Scientist: A phenylalanine near the end of a helix marks one edge of this site on a DUF4351 domain-containing protein from Bacillaceae.

The target is: MELMASYEQRGTEKGKQEGKQDAILTFLDARFGSTTDSVQEQVCSIEDVELLDELSRKVFSAKSYEDAQEIIAEMVKMENE

The starting nanobody is: QWQLVESGGGLVQAGGSLRLSCTASGRTLSNYGVGWYRQTAGNEREWVAFISSDGATNYADSVKGRFTISRDNAKNTVYLQMNSLKPEDTAVYYCARHKYVRRGGRVSTYWGQGTPVTVSS

Predicted starting complex, target first:
């Protein structure tokens, strides 16, 4: 099943946003064994594709789930500014 | 009915190399994150490596510099190249496809059946 086919009618930009959010959440679960509801809400609240790209790079380098949480929280603050 | 099948395991001497393959039939891997895991008797599965749909990779500290995860979307396959193998790498190796399901807020994980790797000293 390909996610992009189901999202083409919403526009390419929304599909990119959701795809990047999904990738971050799948990595966190794969690497650390779970994700909290707070992390899911925070990651899904970031809509700026460029911020999501930066978040992905930083999270993939995180040493622990706690490091990832701090990175995510900082990115949410940046988007709100 | 779709399947996720690991292959390439076997017996190898310490210092040697193996390449594991994780191939899907019936469904694509190309838009999903894929992880490699390993398990010894009596222990929980240990995460080894991850590759995102976009090709970004991450590794457990115990395998960094020795193992490389890669994907070949045309063959619907993810590989784990294992170099400089040590006896402590002996385990059953599993691949898994990960999908975040927005409804319900959880990651759905589909597991392969596993391929055994034995590294002798």
């Amino acid at each position: 099943m390909e996610l992009m086919a189901s999202y083409e009618q919403r526009g390419t930009e929304k599909g990119k946003q959701e795809g990047k959010q999904d990738a971050i959440l799948t990595f966190l679960d794969a690497r650390f064994g779970s994700t909290t509801d707070s992390v899911q809400e925070q990651v899904c609240s970031i809509e700026d594709v460029e911020l999501l790209d930066e978040l992905s790079r930083k999270v993939f380098s995180a040493k622990s789930y706690e490091d990832a949480q701090e990175i995510i929280a900082e990115m949410v603050k940046m988007e709100n500014e | 009915q779709w399947q996720l099948v690991e292959s390439g395991g076997g017996l190898v001497q310490a210092g040697g190399s193996l390449r594991l393959s994780c191939t899907a039939s019936g469904r694509t891997l190309s838009n999903y994150g894929v992880g490699w895991y390993r398990q010894t008797a009596g222990n929980e599965r240990e995460w080894v490596a991850f590759i995102s749909s976009d090709g970004a990779t991450n590794y457990a500290d115990s395998v960094k510099g020795r193992f490389t995860i890669s994907r070949d979307n045309a063959k619907n396959t993810v590989y784990l190249q294992m170099n400089s193998l040590k006896p402590e790498d002996t385990a059953v190796y599993y691949c898994a496809r990960h999908k975040y399901v927005r409804r319900g807020g959880r990651v759905s994980t589909y597991w392969g059946q596993g391929t055994p790797v034995t590294v002798s000293s």

Numbering is sequential along each chain, with no antibody scheme. What covers that phenylalanine?

Colleague: The binder's CDR2 covers it, target Phe60, along with Phe27. The framework meets target Ala30 and Arg31, while CDR3 follows that helix back to Glu18 and reaches Gln40. All structures and binding changes here are computed predictions, not observations.

Scientist: The first mutant is Tyr32Trp+Tyr100Trp. Tyr32 in CDR1 has no steady contact, while Tyr100 in CDR3 lies against target Asp22, Leu25, Gln40 and Cys44. Does it retain, exceed or fall short of the starting binding?

Colleague: It is predicted to fall far short, with no reliable pose. Tryptophan may be too bulky at 100, but either edit could be responsible.

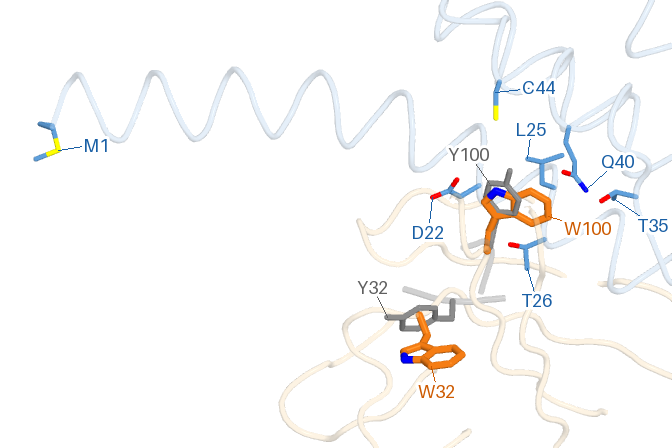
Tyr32Trp+Tyr100Trp near target Asp22, Leu25, Gln40 and Cys44, with old side chains gray, new ones orange and target residues blue. Here and below, any dashes link polar atoms that lie close in one sampled model; only those that persist from model to model count as bonds in the text.

Scientist: Phe50Arg replaces a CDR2 ring touching target Thr26, Phe27, Ala30 and Phe60. Is binding tightened or loosened?

Colleague: Greatly loosened, the prediction says. No convincing complex forms, probably because this largely nonpolar patch cannot accommodate a buried charge.

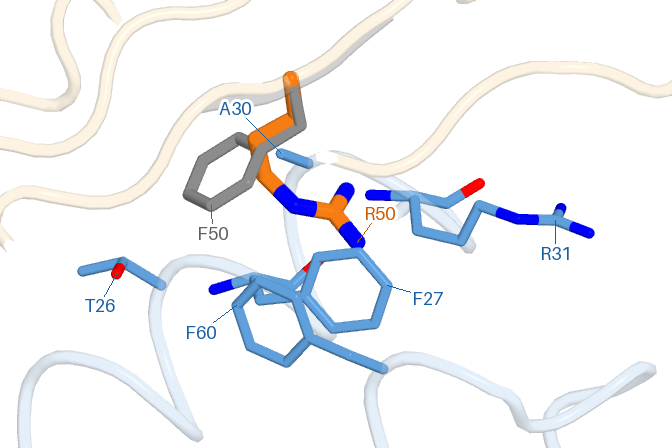
Phe50Arg overlaid on the earlier pose, beside target Thr26, Phe27, Ala30 and Phe60.

Scientist: In CDR3, His98 touches target Thr26 and Ala30, and Thr109 grazes Asp29. Is His98Phe+Thr109Ser predicted to bind better?

Colleague: Yes, predicted better, and it becomes the current lead. Phe98 rests on target Ala30, and Ser109 has no steady contact. Binder Tyr100 gains hydrogen bonds to target Gln40 and, through its backbone, Thr26, which binder Phe50 and Val107 stop touching. Phenylalanine may suit the alanine's methyl group better, though the edits aren't separated.

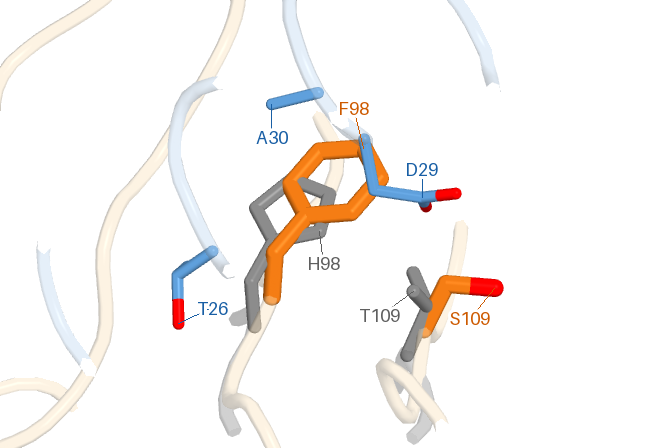
His98Phe+Thr109Ser beside target Thr26, Asp29 and Ala30.

Scientist: Gly104Tyr changes a CDR3 residue with no lasting target contact. Does it match, exceed or fall short of the current lead?

Colleague: It exceeds it in predicted binding and is carried forward. The tyrosine finds no steady partner either, so contacts don't explain the gain.

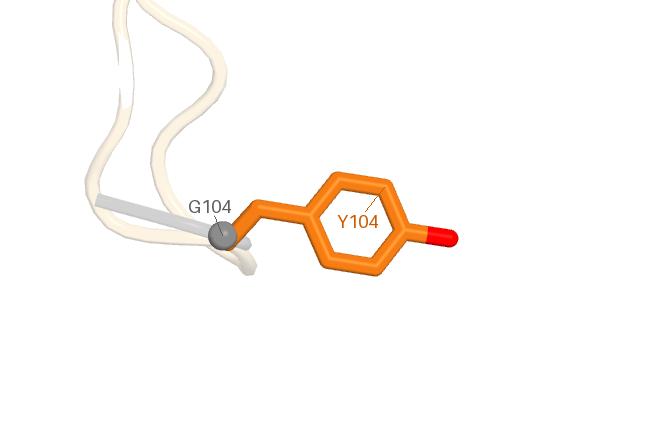
Gly104Tyr, with no target residue close enough to draw.

Scientist: Asp54 in CDR2 has no stable contact, while Tyr100 meets target Asp22, Leu25, Thr26 and Gln40. Does Asp54Tyr+Tyr100Asn tighten or loosen binding?

Colleague: It is expected to loosen it sharply, leaving no dependable pose. Losing the ring at 100 is a plausible cause, though not an isolated one.

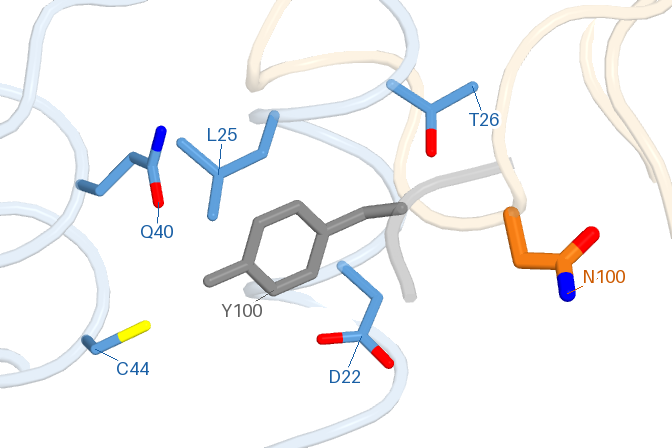
Tyr100Asn overlaid on the earlier pose, beside target Asp22, Leu25 and Gln40.

Scientist: Lys99 in CDR3 only brushes target Thr26. Is Lys99Asn the better binder?

Colleague: No, predicted far worse. Asparagine brushes the same residue, so the contacts offer no explanation. Perhaps lysine supports the loop's shape.

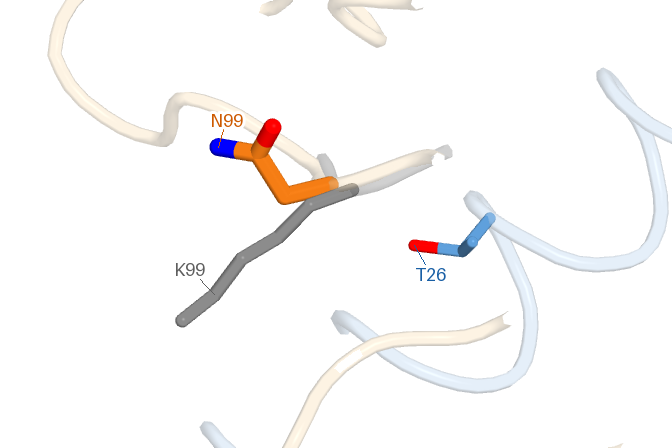
Lys99Asn beside target Thr26.

Scientist: In CDR2, Ser53 lacks a steady contact and Thr57 grazes target Phe60. Does Ser53Thr+Thr57Val retain the current lead's binding, exceed it or fall short?

Colleague: It roughly retains it, as modelled, and isn't adopted. Binder Phe50 picks up target Phe60, but both edited positions stay peripheral, which may explain the tolerance.

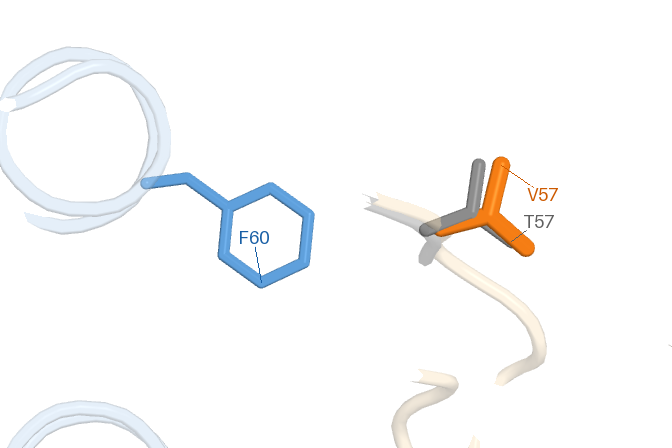
Thr57Val beside target Phe60.

Scientist: Tyr100Leu replaces the side chain lying against target Asp22 and Leu25 and hydrogen-bonding to Gln40. Tighter or looser?

Colleague: Much looser, by prediction. Leucine keeps target Asp22 and Leu25 but loses Gln40 and the backbone bond to Thr26, even as other binder residues close around that threonine. Tyrosine's reach and hydroxyl both seem useful.

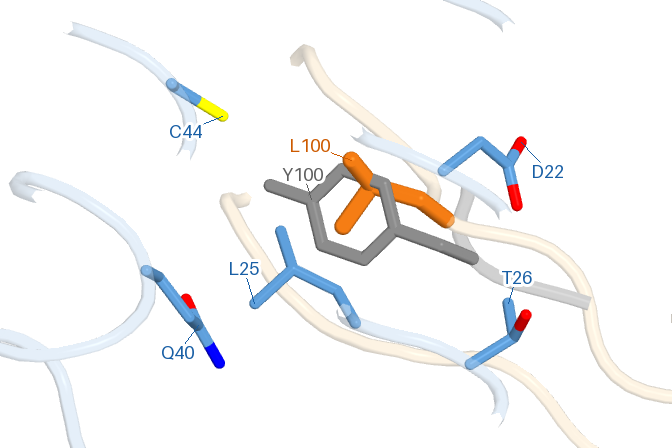
Tyr100Leu beside target Asp22, Leu25, Thr26 and Gln40.

Scientist: Phe98Gln changes the residue resting on target Ala30. Does that make a better binder?

Colleague: No, predicted much worse, without a trustworthy pose. A flexible polar amide probably covers that methyl group poorly.

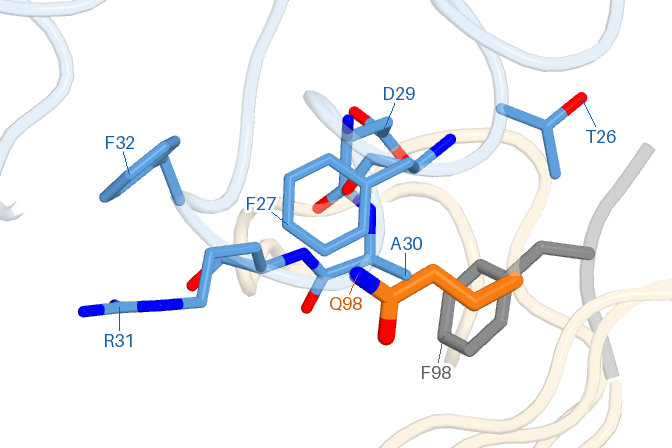
Phe98Gln overlaid on the earlier pose, beside target Thr26, Asp29 and Ala30.

Scientist: Phe98Tyr+Arg106Gly alters that same contact and a CDR3 arginine skimming target Gln40. Does it match, beat or trail the current lead?

Colleague: It trails far behind in computed binding, and its placement is uncertain. The hydroxyl may be awkward to bury, or glycine may slacken the loop.

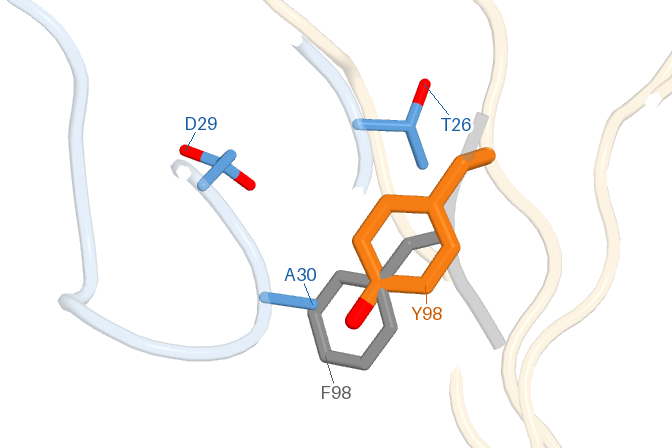
Phe98Tyr beside target Thr26, Asp29 and Ala30.

Scientist: With Phe98Thr, again replacing the ring on target Ala30, is binding tightened or loosened?

Colleague: Greatly loosened in the prediction, with no settled pose. Threonine is probably too short to fill the ring's space.

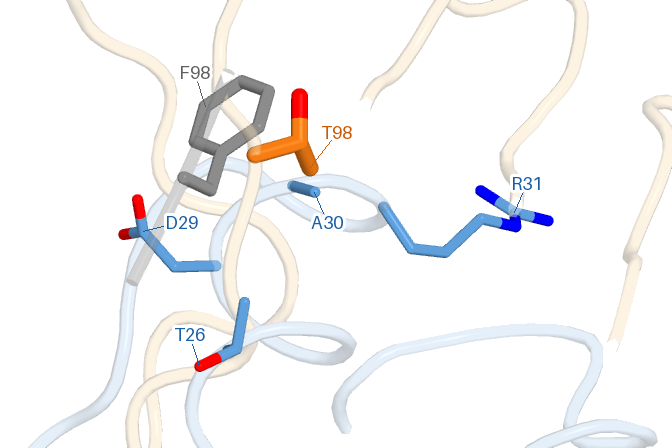
Phe98Thr overlaid on the earlier pose, beside target Thr26, Ala30 and Arg31.

Scientist: Phe98Val offers target Ala30 a different nonpolar side chain. Is it predicted to be better?

Colleague: No, predicted far worse, again with no reliable arrangement. Hydrophobicity alone seems insufficient without the ring's size and flat face.

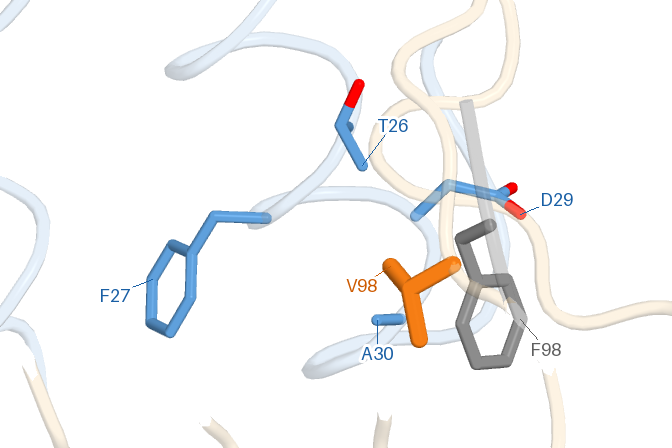
Phe98Val overlaid on the earlier pose, beside target Thr26, Phe27 and Ala30.

Scientist: Gly33 in CDR1 grazes target Thr26, and Ala56 in CDR2 sits against Phe60. Does Gly33Tyr+Ala56His retain, exceed or fall short of the current lead's binding?

Colleague: It is expected to fall far short. Tyr33 reaches target Ala23 and Thr26, but His56 hardly meets target Phe60, and binder Tyr100 loses its packing against Gln40. Either larger residue may disturb the existing fit.

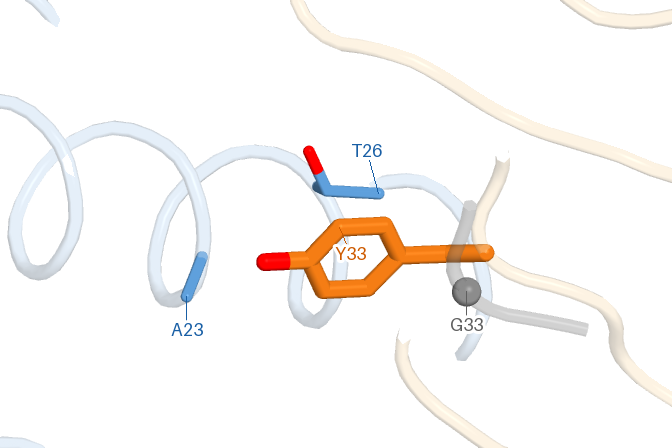
Gly33Tyr beside target Ala23 and Thr26.

Scientist: Tyr100Ile swaps out the ring spanning target Asp22, Leu25 and Gln40. Does the grip tighten or loosen?

Colleague: The modelled grip loosens drastically, and no credible pose emerges. Like leucine, isoleucine lacks the length and hydroxyl this spot appears to favor.

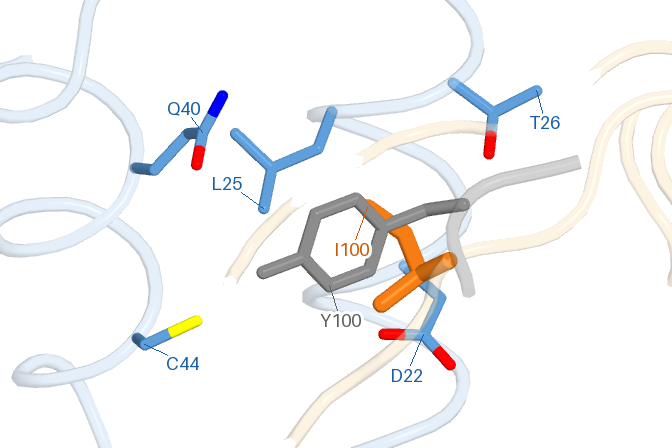
Tyr100Ile beside target Asp22, Leu25 and Gln40.

Scientist: Phe50Tyr+Phe98Tyr adds hydroxyls to two rings touching target Ala30, the first also touching Phe27. Is this the better binder?

Colleague: No, predicted worse. Tyr50 hydrogen-bonds to target Thr26 and reaches Phe60, and Tyr98 adds target Thr26 and Asp29, but binder Tyr100 loses its backbone bond. The extra contacts may not repay the cost of stripping water from the hydroxyls.

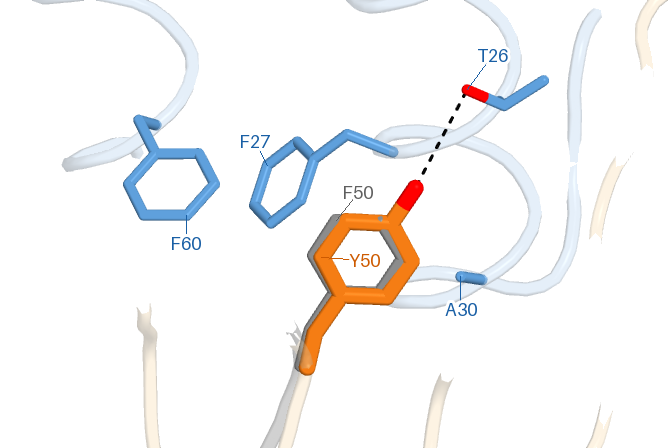
Phe50Tyr beside target Thr26, Phe27, Ala30 and Phe60.

Scientist: Ser53Phe+Phe98His enlarges a residue with no steady partner and restores histidine over target Ala30. Does it equal, surpass or trail the current lead?

Colleague: Its predicted binding trails badly. Phe53 reaches target Ala23, and His98 still meets Ala30. That fits a preference for a nonpolar ring at 98, although Phe53 could contribute.

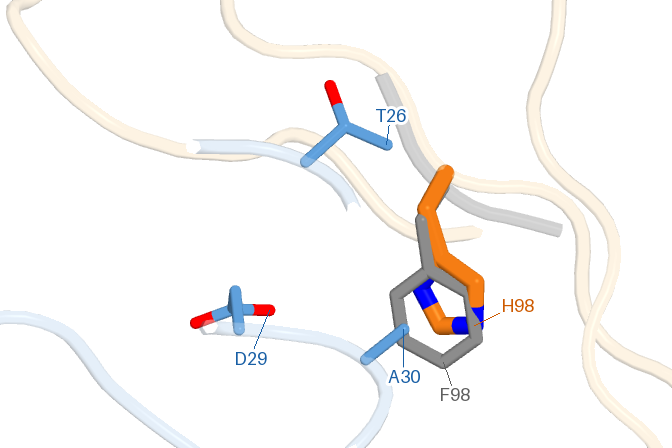
Phe98His beside target Thr26, Asp29 and Ala30.

Scientist: Asn58 in CDR2 touches target Phe27 and hydrogen-bonds to Phe60's backbone, while Lys99 brushes target Thr26. With Asn58Trp+Lys99Gln, is binding tightened or loosened?

Colleague: Greatly loosened, as computed. Trp58 meets target Ser56 and Phe60, and Gln99 still brushes Thr26. The pose shifts: binder Ala56 leaves target Phe60, and binder Tyr100 and Arg102 each lose a hydrogen bond. Tryptophan may act as a wedge, but replacing Lys99 is also suspect.

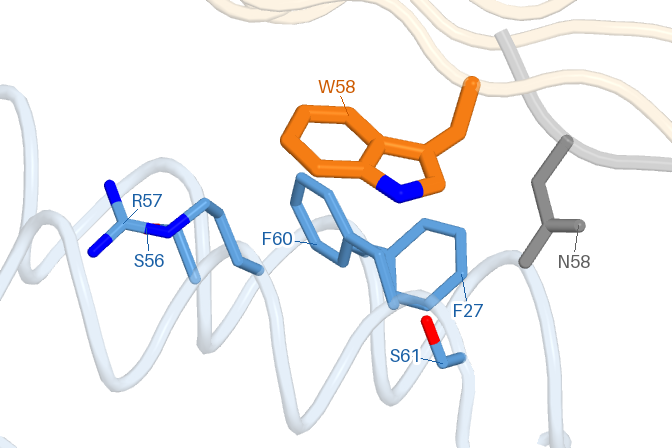
Asn58Trp beside target Phe27, Ser56 and Phe60.

Scientist: Asn58Ala removes the amide from that residue beside target Phe27 and Phe60. Is it predicted to bind better?

Colleague: Yes, predicted better, and it is kept. The hydrogen bond goes, but alanine nestles against both target phenylalanines, and binder Phe50 regains Phe60. A small nonpolar group probably lets these surfaces fit more closely.

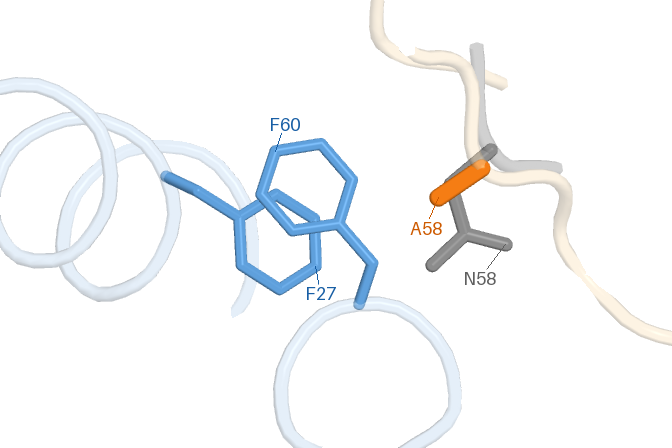
Asn58Ala beside target Phe27 and Phe60.

Scientist: Which design is best overall?

Colleague: The one carrying Asn58Ala+His98Phe+Gly104Tyr+Thr109Ser. It is predicted to bind far better than the start, with a confidently modelled interface.

Its sequence is: QWQLVESGGGLVQAGGSLRLSCTASGRTLSNYGVGWYRQTAGNEREWVAFISSDGATAYADSVKGRFTISRDNAKNTVYLQMNSLKPEDTAVYYCARFKYVRRYGRVSSYWGQGTPVTVSS

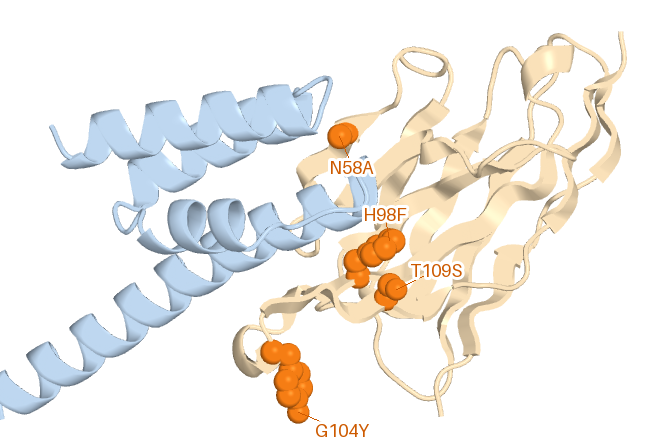
The final complex, with the target pale blue, the binder pale orange and side chains that differ from the start as orange spheres.

Scientist: So what does this target want from a binder?

Colleague: The predictions favor close nonpolar cover over target Phe27, Ala30 and Phe60, with phenylalanines at binder positions 50 and 98 and small residues at 58 and perhaps 56. At 100 they favor tyrosine, which lies along target Asp22 and Leu25 and hydrogen-bonds to Gln40. They also favor binder Lys99 and Tyr104, for reasons the contacts leave open.

Polar contacts complete the modelled interface, though no edit tests them. Binder Arg102 forms salt bridges with target Glu18 and Asp22, binder Asp61 pairs with target Lys63, and binder Tyr37 and Gly105 hydrogen-bond to target Ala30 and Gln40, respectively.

The predictions argue against charge at 50 and non-aromatic replacements at 98 or 100. Less directly, they discourage hydroxyls on the two phenylalanines and extra bulk beside target Phe60, even when a mutant gains contacts.